Substitutions in a nanobody against a Pseudomonas HTH protein

Our target is an HTH cro/C1-type domain-containing protein from Pseudomonas: MKKKSTSKKHRPFNALREARNKLGLSQLELAIEFDVARTTIITAEKTSPRPWMTIACLGLGSLMFVDQGVKTLSGERFSSLRERLGLTPGSLGSKLGFAESTIMTWERTSPPAWAHPAMIGLTVLSLVG

Our binder starts as this nanobody: DVQLVESGGGLVQAGGSLGLSCAASGTILSFIFEGWYRQAPGKQREMVATSFAGGSTSYADSAKGRFTISRDNAKNTVYLQMNSLKPEDTAVYYCNYLGLDDDGLFYLYWGQGTQVTVSS

Computed backbone of the complex, before any changes:
């Protein structure tokens, strides 16, 4: 029995790919901005993005518009931003796709670089209702 | 520090128009987000119109087609043009401002509110 194979690439909807294209960034460029491996972006666009990825794209767009770079937040600044959002470490973790213990570890040390635009994105989402 | 002052509220007849403004003064931050919100007596504050850095806007369903948000960067002022007003639009209207400092911290400010009353 012959298996049917098509060489055409019909890309289904993927929220990360759409957000990245709106930013005008390649997969490599987005990976550099988020300080993640390029394969992290590629895999997310082949399957489904993690919650933080699309949220961080929203904040990255704002940073790019005001000509500011992504900055690695100190754990203290990351904690302060979470508190301003009215979120516990547990509820922030749920929104970004991480365990409470991971958020608490980041607050004692330093969050990933992408957490900066992600916190901006969360703030904006809370305001657009 | 930033202070927001709304103005332009008042009494207007149903079907009329009103323009609100919200002027930001004090420390200048990089603009990220601004919005207009309203709160009627006994109700929770709700979003009316918002504007992103980069020119994206969003409207509540109740405001679409009637209200327009705009910004004058030189005056650091956001506006809400409200047309075809209805008694249901009666509320205190608040503006907000989300700004970013050079260290990447962001700050959210709220105005004190301006009353809009639409008579039938």
């Amino acid at each position: 029995m012959k298996k049917k194979s098509t060489s055409k690439k019909h890309r289904p909807f993927n929220a990360l790919r759409e957000a990245r294209n709106k930013l005008g960034l390649s997969q490599l460029e987005l990976a550099i901005e988020f300080d993640v491996a390029r394969t992290t972006i590629i895999t997310a666009e082949k399957t489904s993005p993690r919650p933080w990825m699309t949220i961080a794209c929203l904040g990255l767009g704002s940073l790019m518009f005001v000509d500011q770079g992504v900055k690695t937040l100190s754990g203290e600044r990351f904690s302060s931003l979470r508190e301003r959002l009215g979120l516990t470490p547990g509820s922030l973790g749920s929104k970004l796709g991480f365990a409470e213990s991971t958020i608490m570890t980041w607050e004692r040390t330093s969050p990933p670089a992408w957490a900066h635009p992600a916190m901006i994105g969360l703030t904006v989402l809370s305001l657009v209702g | 520090d930033v202070q927001l002052v709304e103005s332009g509220g008042g009494l207007v007849q149903a079907g009329g128009s009103l323009g609100l403004s919200c002027a930001a003064s004090g420390t200048i931050l990089s603009f990220i987000f601004e919005g207009w919100y309203r709160q009627a007596p006994g109700k929770q504050r709700e979003m009316v119109a918002t504007s992103f850095a980069g020119g994206s806007t969003s409207y509540a369903d109740s405001a679409k087609g009637r209200f327009t948000i705009s910004r004058d960067n030189a005056k650091n002022t956001v506006y809400l043009q409200m047309n075809s007003l209805k008694p249901e639009d009666t509320a205190v209207y608040y503006c907000n401002y989300l700004g970013l400092d050079d260290d990447g911290l962001f700050y959210l400010y709220w105005g004190q509110g301006t009353q809009v009353t639409v008579s039938s």

Nothing here is measured in a lab: every structure and outcome is a computed prediction.

We begin with binder substitutions F to Y at position 52, in CDR2, and F to L at position 106, in CDR3. When they enter the starting design, our first parent, predicted binding declines. Binder Y52 still rests on target L58 and V124. Binder L106 keeps target L81 and I120, trades M119 for T123, and gains a backbone hydrogen bond to R84. We cannot divide the blame, and we keep neither.

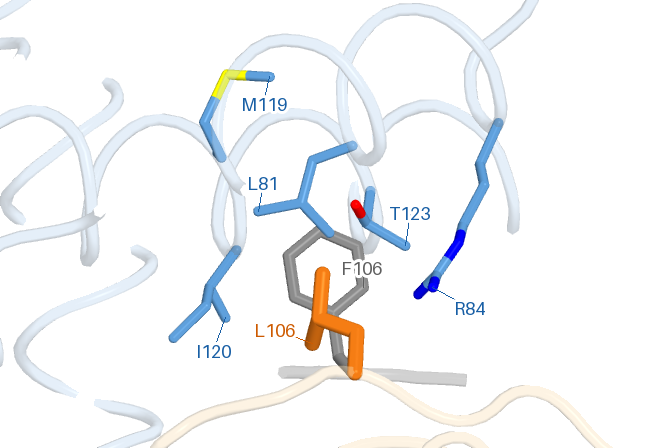
F to L at position 106 near target L81, R84, M119, I120 and T123, with the old side chain gray, the new orange and the target blue. Dashes in these pictures mark polar contacts in a single prediction; the discussion ignores those that don't recur across predictions.

Step two changes S to K at position 30 and F to T at position 31, in CDR1, and D to E at position 103, in CDR3. This mutant should bind more avidly than the parent. Binder K30 still lies against target V66 and adds a hydrogen bond to its backbone, plausibly through lysine's longer reach. The other two positions only graze the target, before and after. No substitution can claim the credit alone, and together they make the new parent.

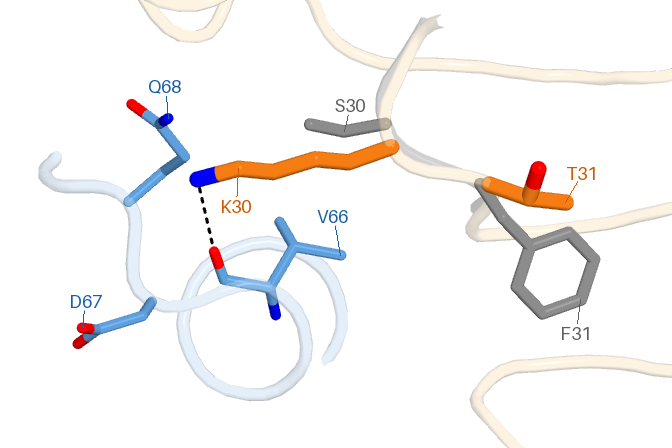
S to K at position 30 and F to T at position 31, with target V66, D67 and Q68.

Next comes D to R at position 101, in CDR3. The prediction: greatly weakened binding. The aspartate brushes target Q68, while the arginine finds no lasting partner. Reversing the charge might disturb the loop, but the contacts do not explain so large a loss. The parent stays.

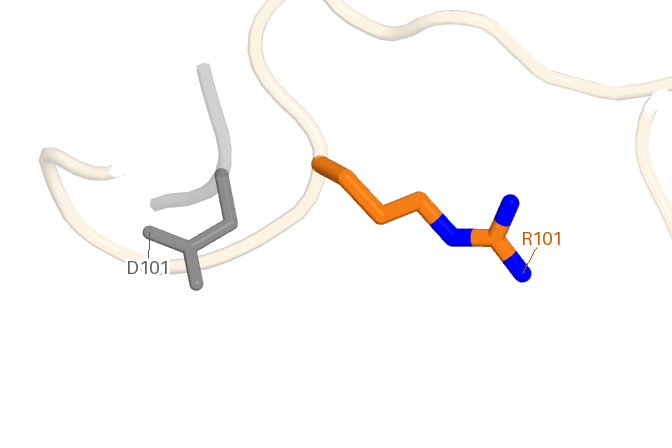
D to R at position 101, with no target residue close enough to draw.

Step four combines T to M at position 31, F to I at position 33 and A to M at position 53, across CDR1 and CDR2. Relative to the parent, they make a far poorer predicted binder. Binder M31 remains peripheral, and M53 spreads from target F65 onto G61 and S62. At binder position 33, isoleucine keeps target V124 and L127 but loses V128. The missing ring or crowding by methionine could be responsible, and we discard the set.

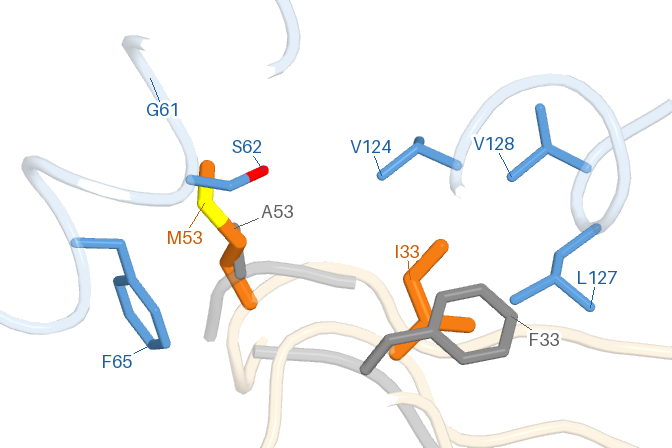
F to I at position 33 and A to M at position 53, with target S62, F65, V124, L127 and V128.

Now take G to D at position 54, in CDR2, with L to W at position 98 and D to R at position 102, in CDR3. With these present, the binder's hold is expected to loosen sharply. In the parent, which we keep, L98 sits against target T123, while the other two positions skim target F65 and Q68. The mutant cannot be placed reliably, so crowding by tryptophan is only a guess.

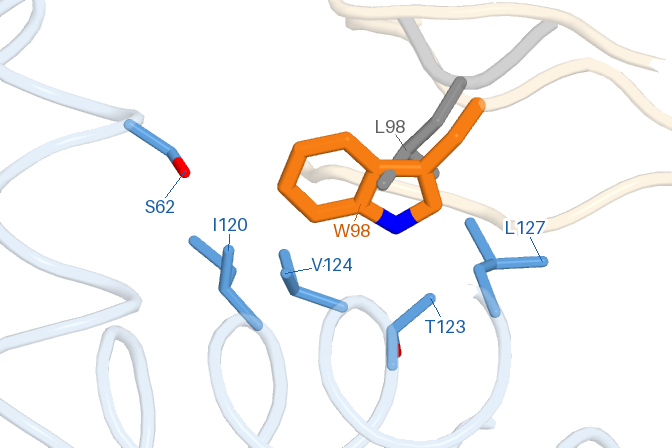
L to W at position 98, with target S62, I120, T123, V124 and L127.

When G to D at position 54 is introduced alone, predicted binding holds about steady. Aspartate, like glycine, only skims target F65. This suggests that the previous loss involves binder position 98, 102 or both. The parent is unchanged.

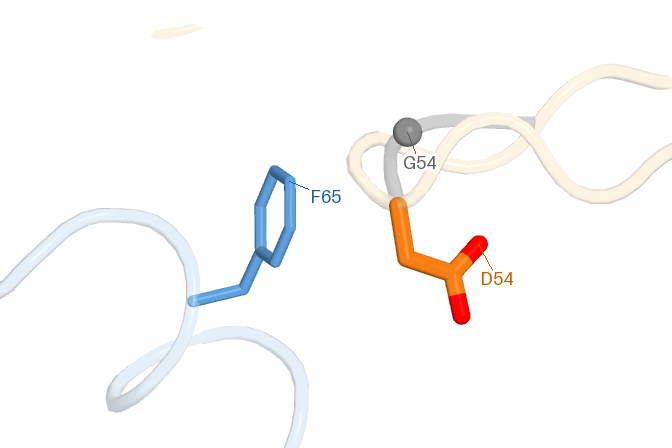
G to D at position 54, beside target F65.

Step seven pairs F to W at position 33 with D to N at position 102. This mutant should bind less avidly than the parent. The larger ring meets the same target residues, V124, L127 and V128, while binder N102 loses the aspartate's faint contact with target Q68. Either extra bulk or the missing negative charge might matter. Neither substitution goes forward.

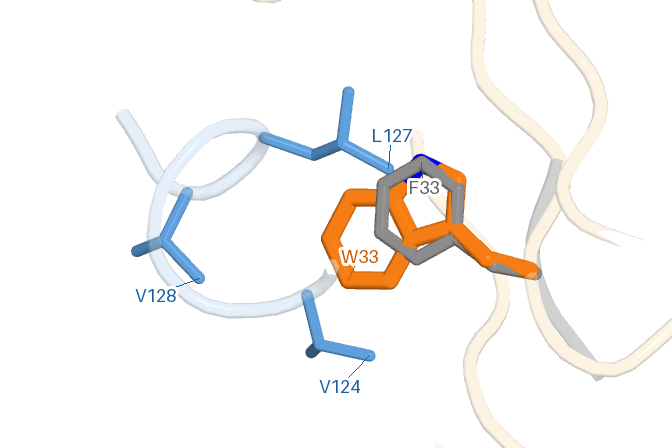
F to W at position 33, with target V124, L127 and V128.

For L to V at position 108, in CDR3, the computed call is weaker binding. Both side chains touch target L127, and binder F106 even picks up target T123. Perhaps the shorter valine fits less snugly in this parent, but the contacts show no clear cause. Leucine stays.

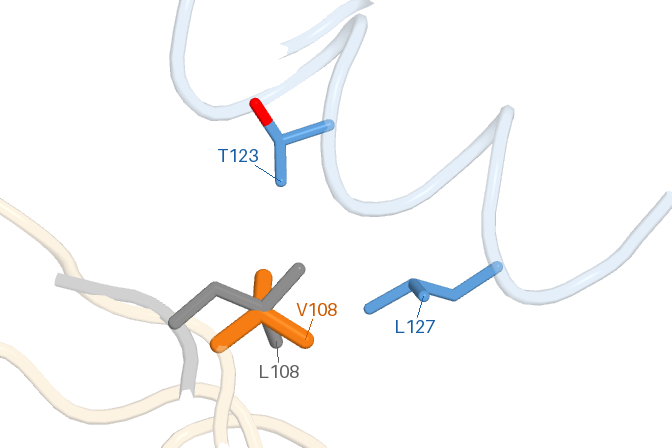
L to V at position 108, with target T123 and L127.

Step nine isolates F to L at position 106. Relative to the parent, it makes a poorer predicted binder. Leucine again exchanges target M119 for T123 and gains the backbone hydrogen bond to R84. Nearby, binder L98 gains target L127, while binder L100 loses target L63. The new contacts apparently do not make up for what is lost, and we keep the parent.

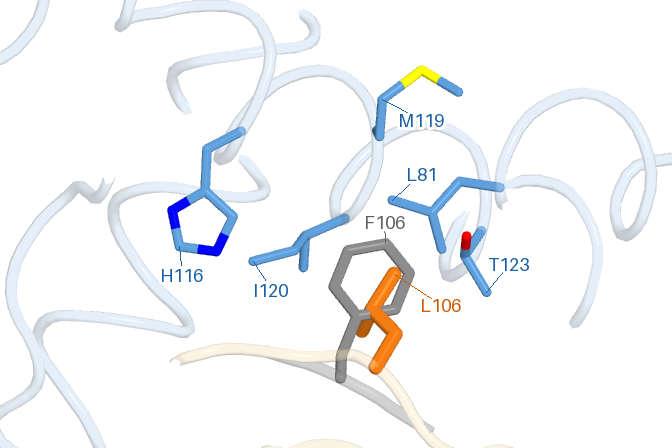
F to L at position 106, with target L81, H116, M119, I120 and T123.

Step ten brings T to S at position 50, in CDR2, with G to P at position 104 and F to V at position 106. Given these, the modelled grip loosens greatly. In the parent, T50 grazes target L127 and V128, G104 makes a backbone hydrogen bond to target H116, and F106 covers target L81, M119 and I120. Proline is rigid and lacks an amide hydrogen, so it might spoil that bond, but the mutant's structure is too uncertain to tell. We drop all three.

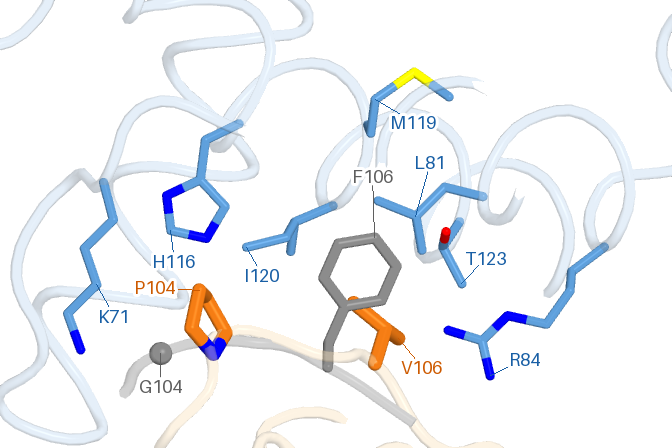
F to V at position 106 and G to P at position 104, with target residues including L81, H116, M119 and I120.

When L to E at position 108 enters the parent, predicted binding declines. Leucine's packing against target L127 gives way to glancing contacts with R84, T123 and L127. A charged group probably suits this greasy spot poorly, and no salt bridge with target R84 appears in compensation. The parent stands.

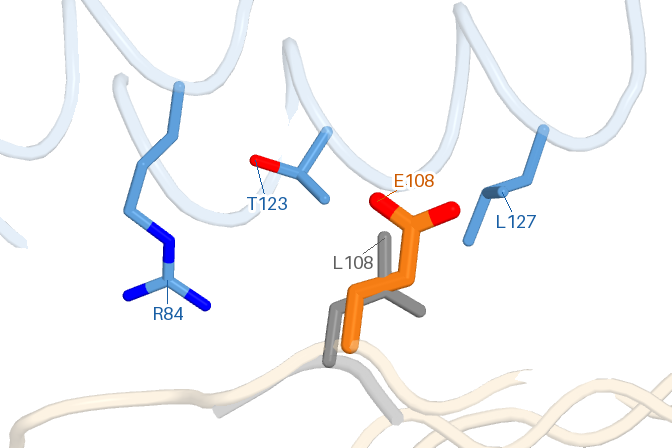
L to E at position 108, with target R84, T123 and L127.

Step twelve is F to P at position 106. This mutant should bind more avidly than the parent. Proline keeps target L81 and I120 and gives up M119, while binder L98 gains target L127 and binder L100 gains target I120. Since leucine here is unfavorable, smaller size alone is an unlikely explanation. Proline may instead shape the loop so that its neighbors seat better. This becomes the parent.

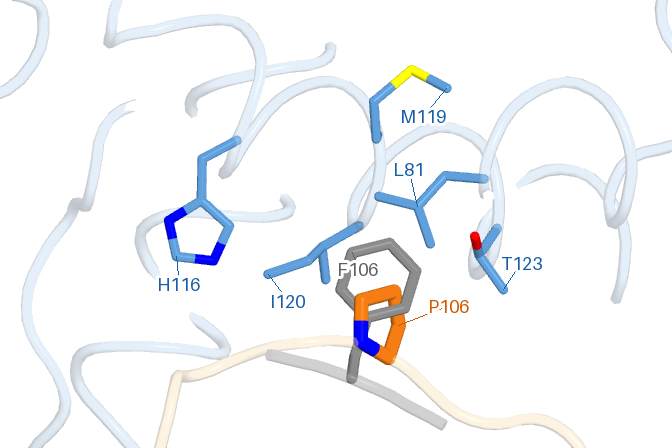
F to P at position 106, with target L81, H116, M119, I120 and T123.

Next we have I to L at position 32, F to L at position 33 and L to D at position 105. The prediction: weakened binding. Binder L32 keeps target S62, and in CDR3, D105 turns packing against target R77 into a salt bridge and reaches target L81. But binder L33 loses target V124 and V128, binder F52 shifts from target L58 and V124 to V128, and binder L100 leaves target L63. Disrupted hydrophobic packing may outweigh the charge pair, and we keep none of these.

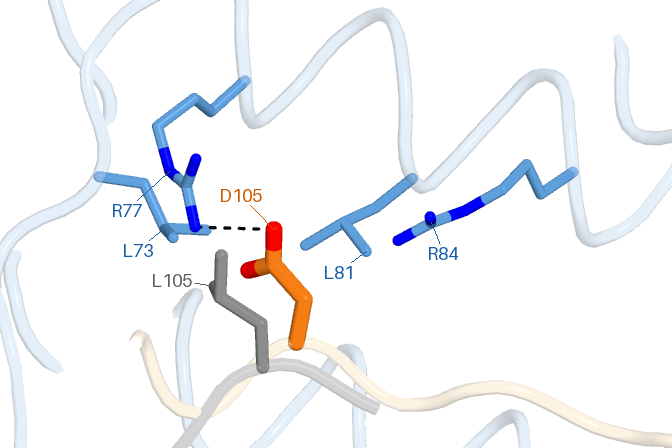
L to D at position 105, with target L73, R77, L81 and R84.

Step fourteen joins L to F at position 29, L to D at position 105 and L to V at position 108. Relative to the parent, they make a roughly equivalent predicted binder. Binder position 29, in CDR1, has no stable contact either way, D105 again pairs with target R77, and binder V108 retains target L127. The effects may be small or may cancel. The parent remains.

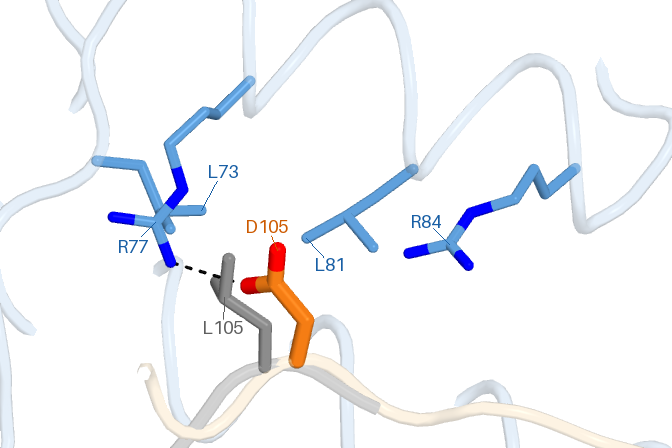
L to D at position 105, among target L73, R77, L81 and R84.

Now consider G to S at position 54 with L to V at position 108. Provided both are present, the binder's hold is predicted to tighten. Serine settles against target F65, which glycine only brushes, and valine keeps target L127. Binder P106 gains target T123, although binder F52 loses target L58 and binder D102 loses a backbone hydrogen bond to target Q68. Serine is a tempting explanation, since valine alone is unfavorable in step eight, but that parent lacks P106, so we cannot assign the credit. Both go forward.

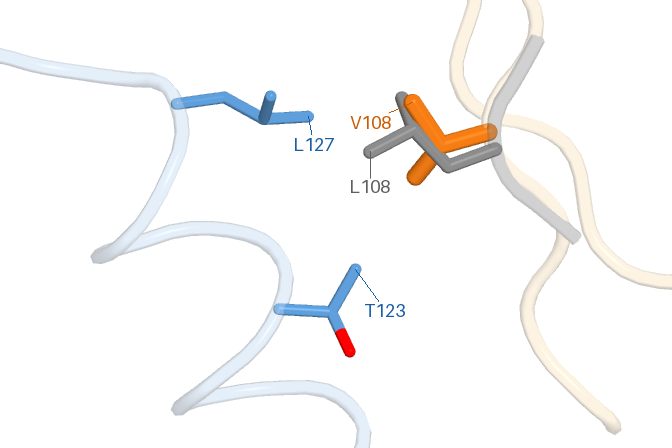
L to V at position 108, beside target T123 and L127.

That gives our best design, predicted to bind far better than the start, with K30, T31, S54, E103, P106 and V108: DVQLVESGGGLVQAGGSLGLSCAASGTILKTIFEGWYRQAPGKQREMVATSFASGSTSYADSAKGRFTISRDNAKNTVYLQMNSLKPEDTAVYYCNYLGLDDEGLPYVYWGQGTQVTVSS

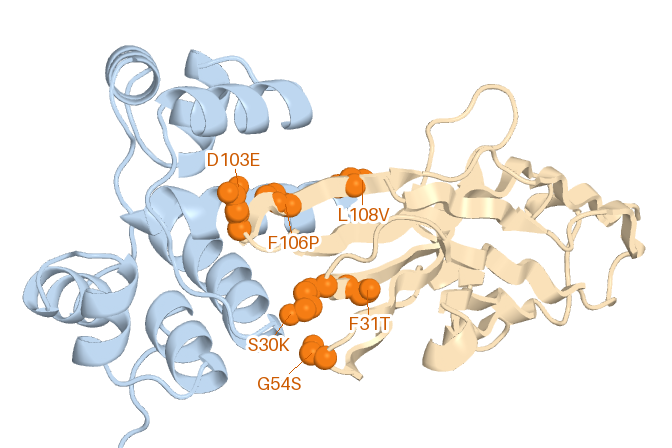
The whole final complex, with the target pale blue, the binder pale orange and side chains that differ from the start as orange spheres.

So what does this target want? The predictions favor hydrophobic cover for target I120, T123, V124, L127 and V128, supplied by binder F33, F52, L98, L100 and an aliphatic residue at 108, with framework Y37 hydrogen bonding to the backbone of target L127. They favor proline at binder position 106, against target L81 and I120, in a CDR3 whose backbone bonds to target Q68, R84 and H116. Around this core, the favored design puts small A53 and S54 against target F65, K30 against target V66, and acidic E103 in a salt bridge with target R77.

The predictions argue against arginine at binder position 101, leucine at 106 and glutamate at 108. More tentatively, because these substitutions come only in combination, they discourage replacing binder F33 or D102, or placing tryptophan at 98 or proline at 104.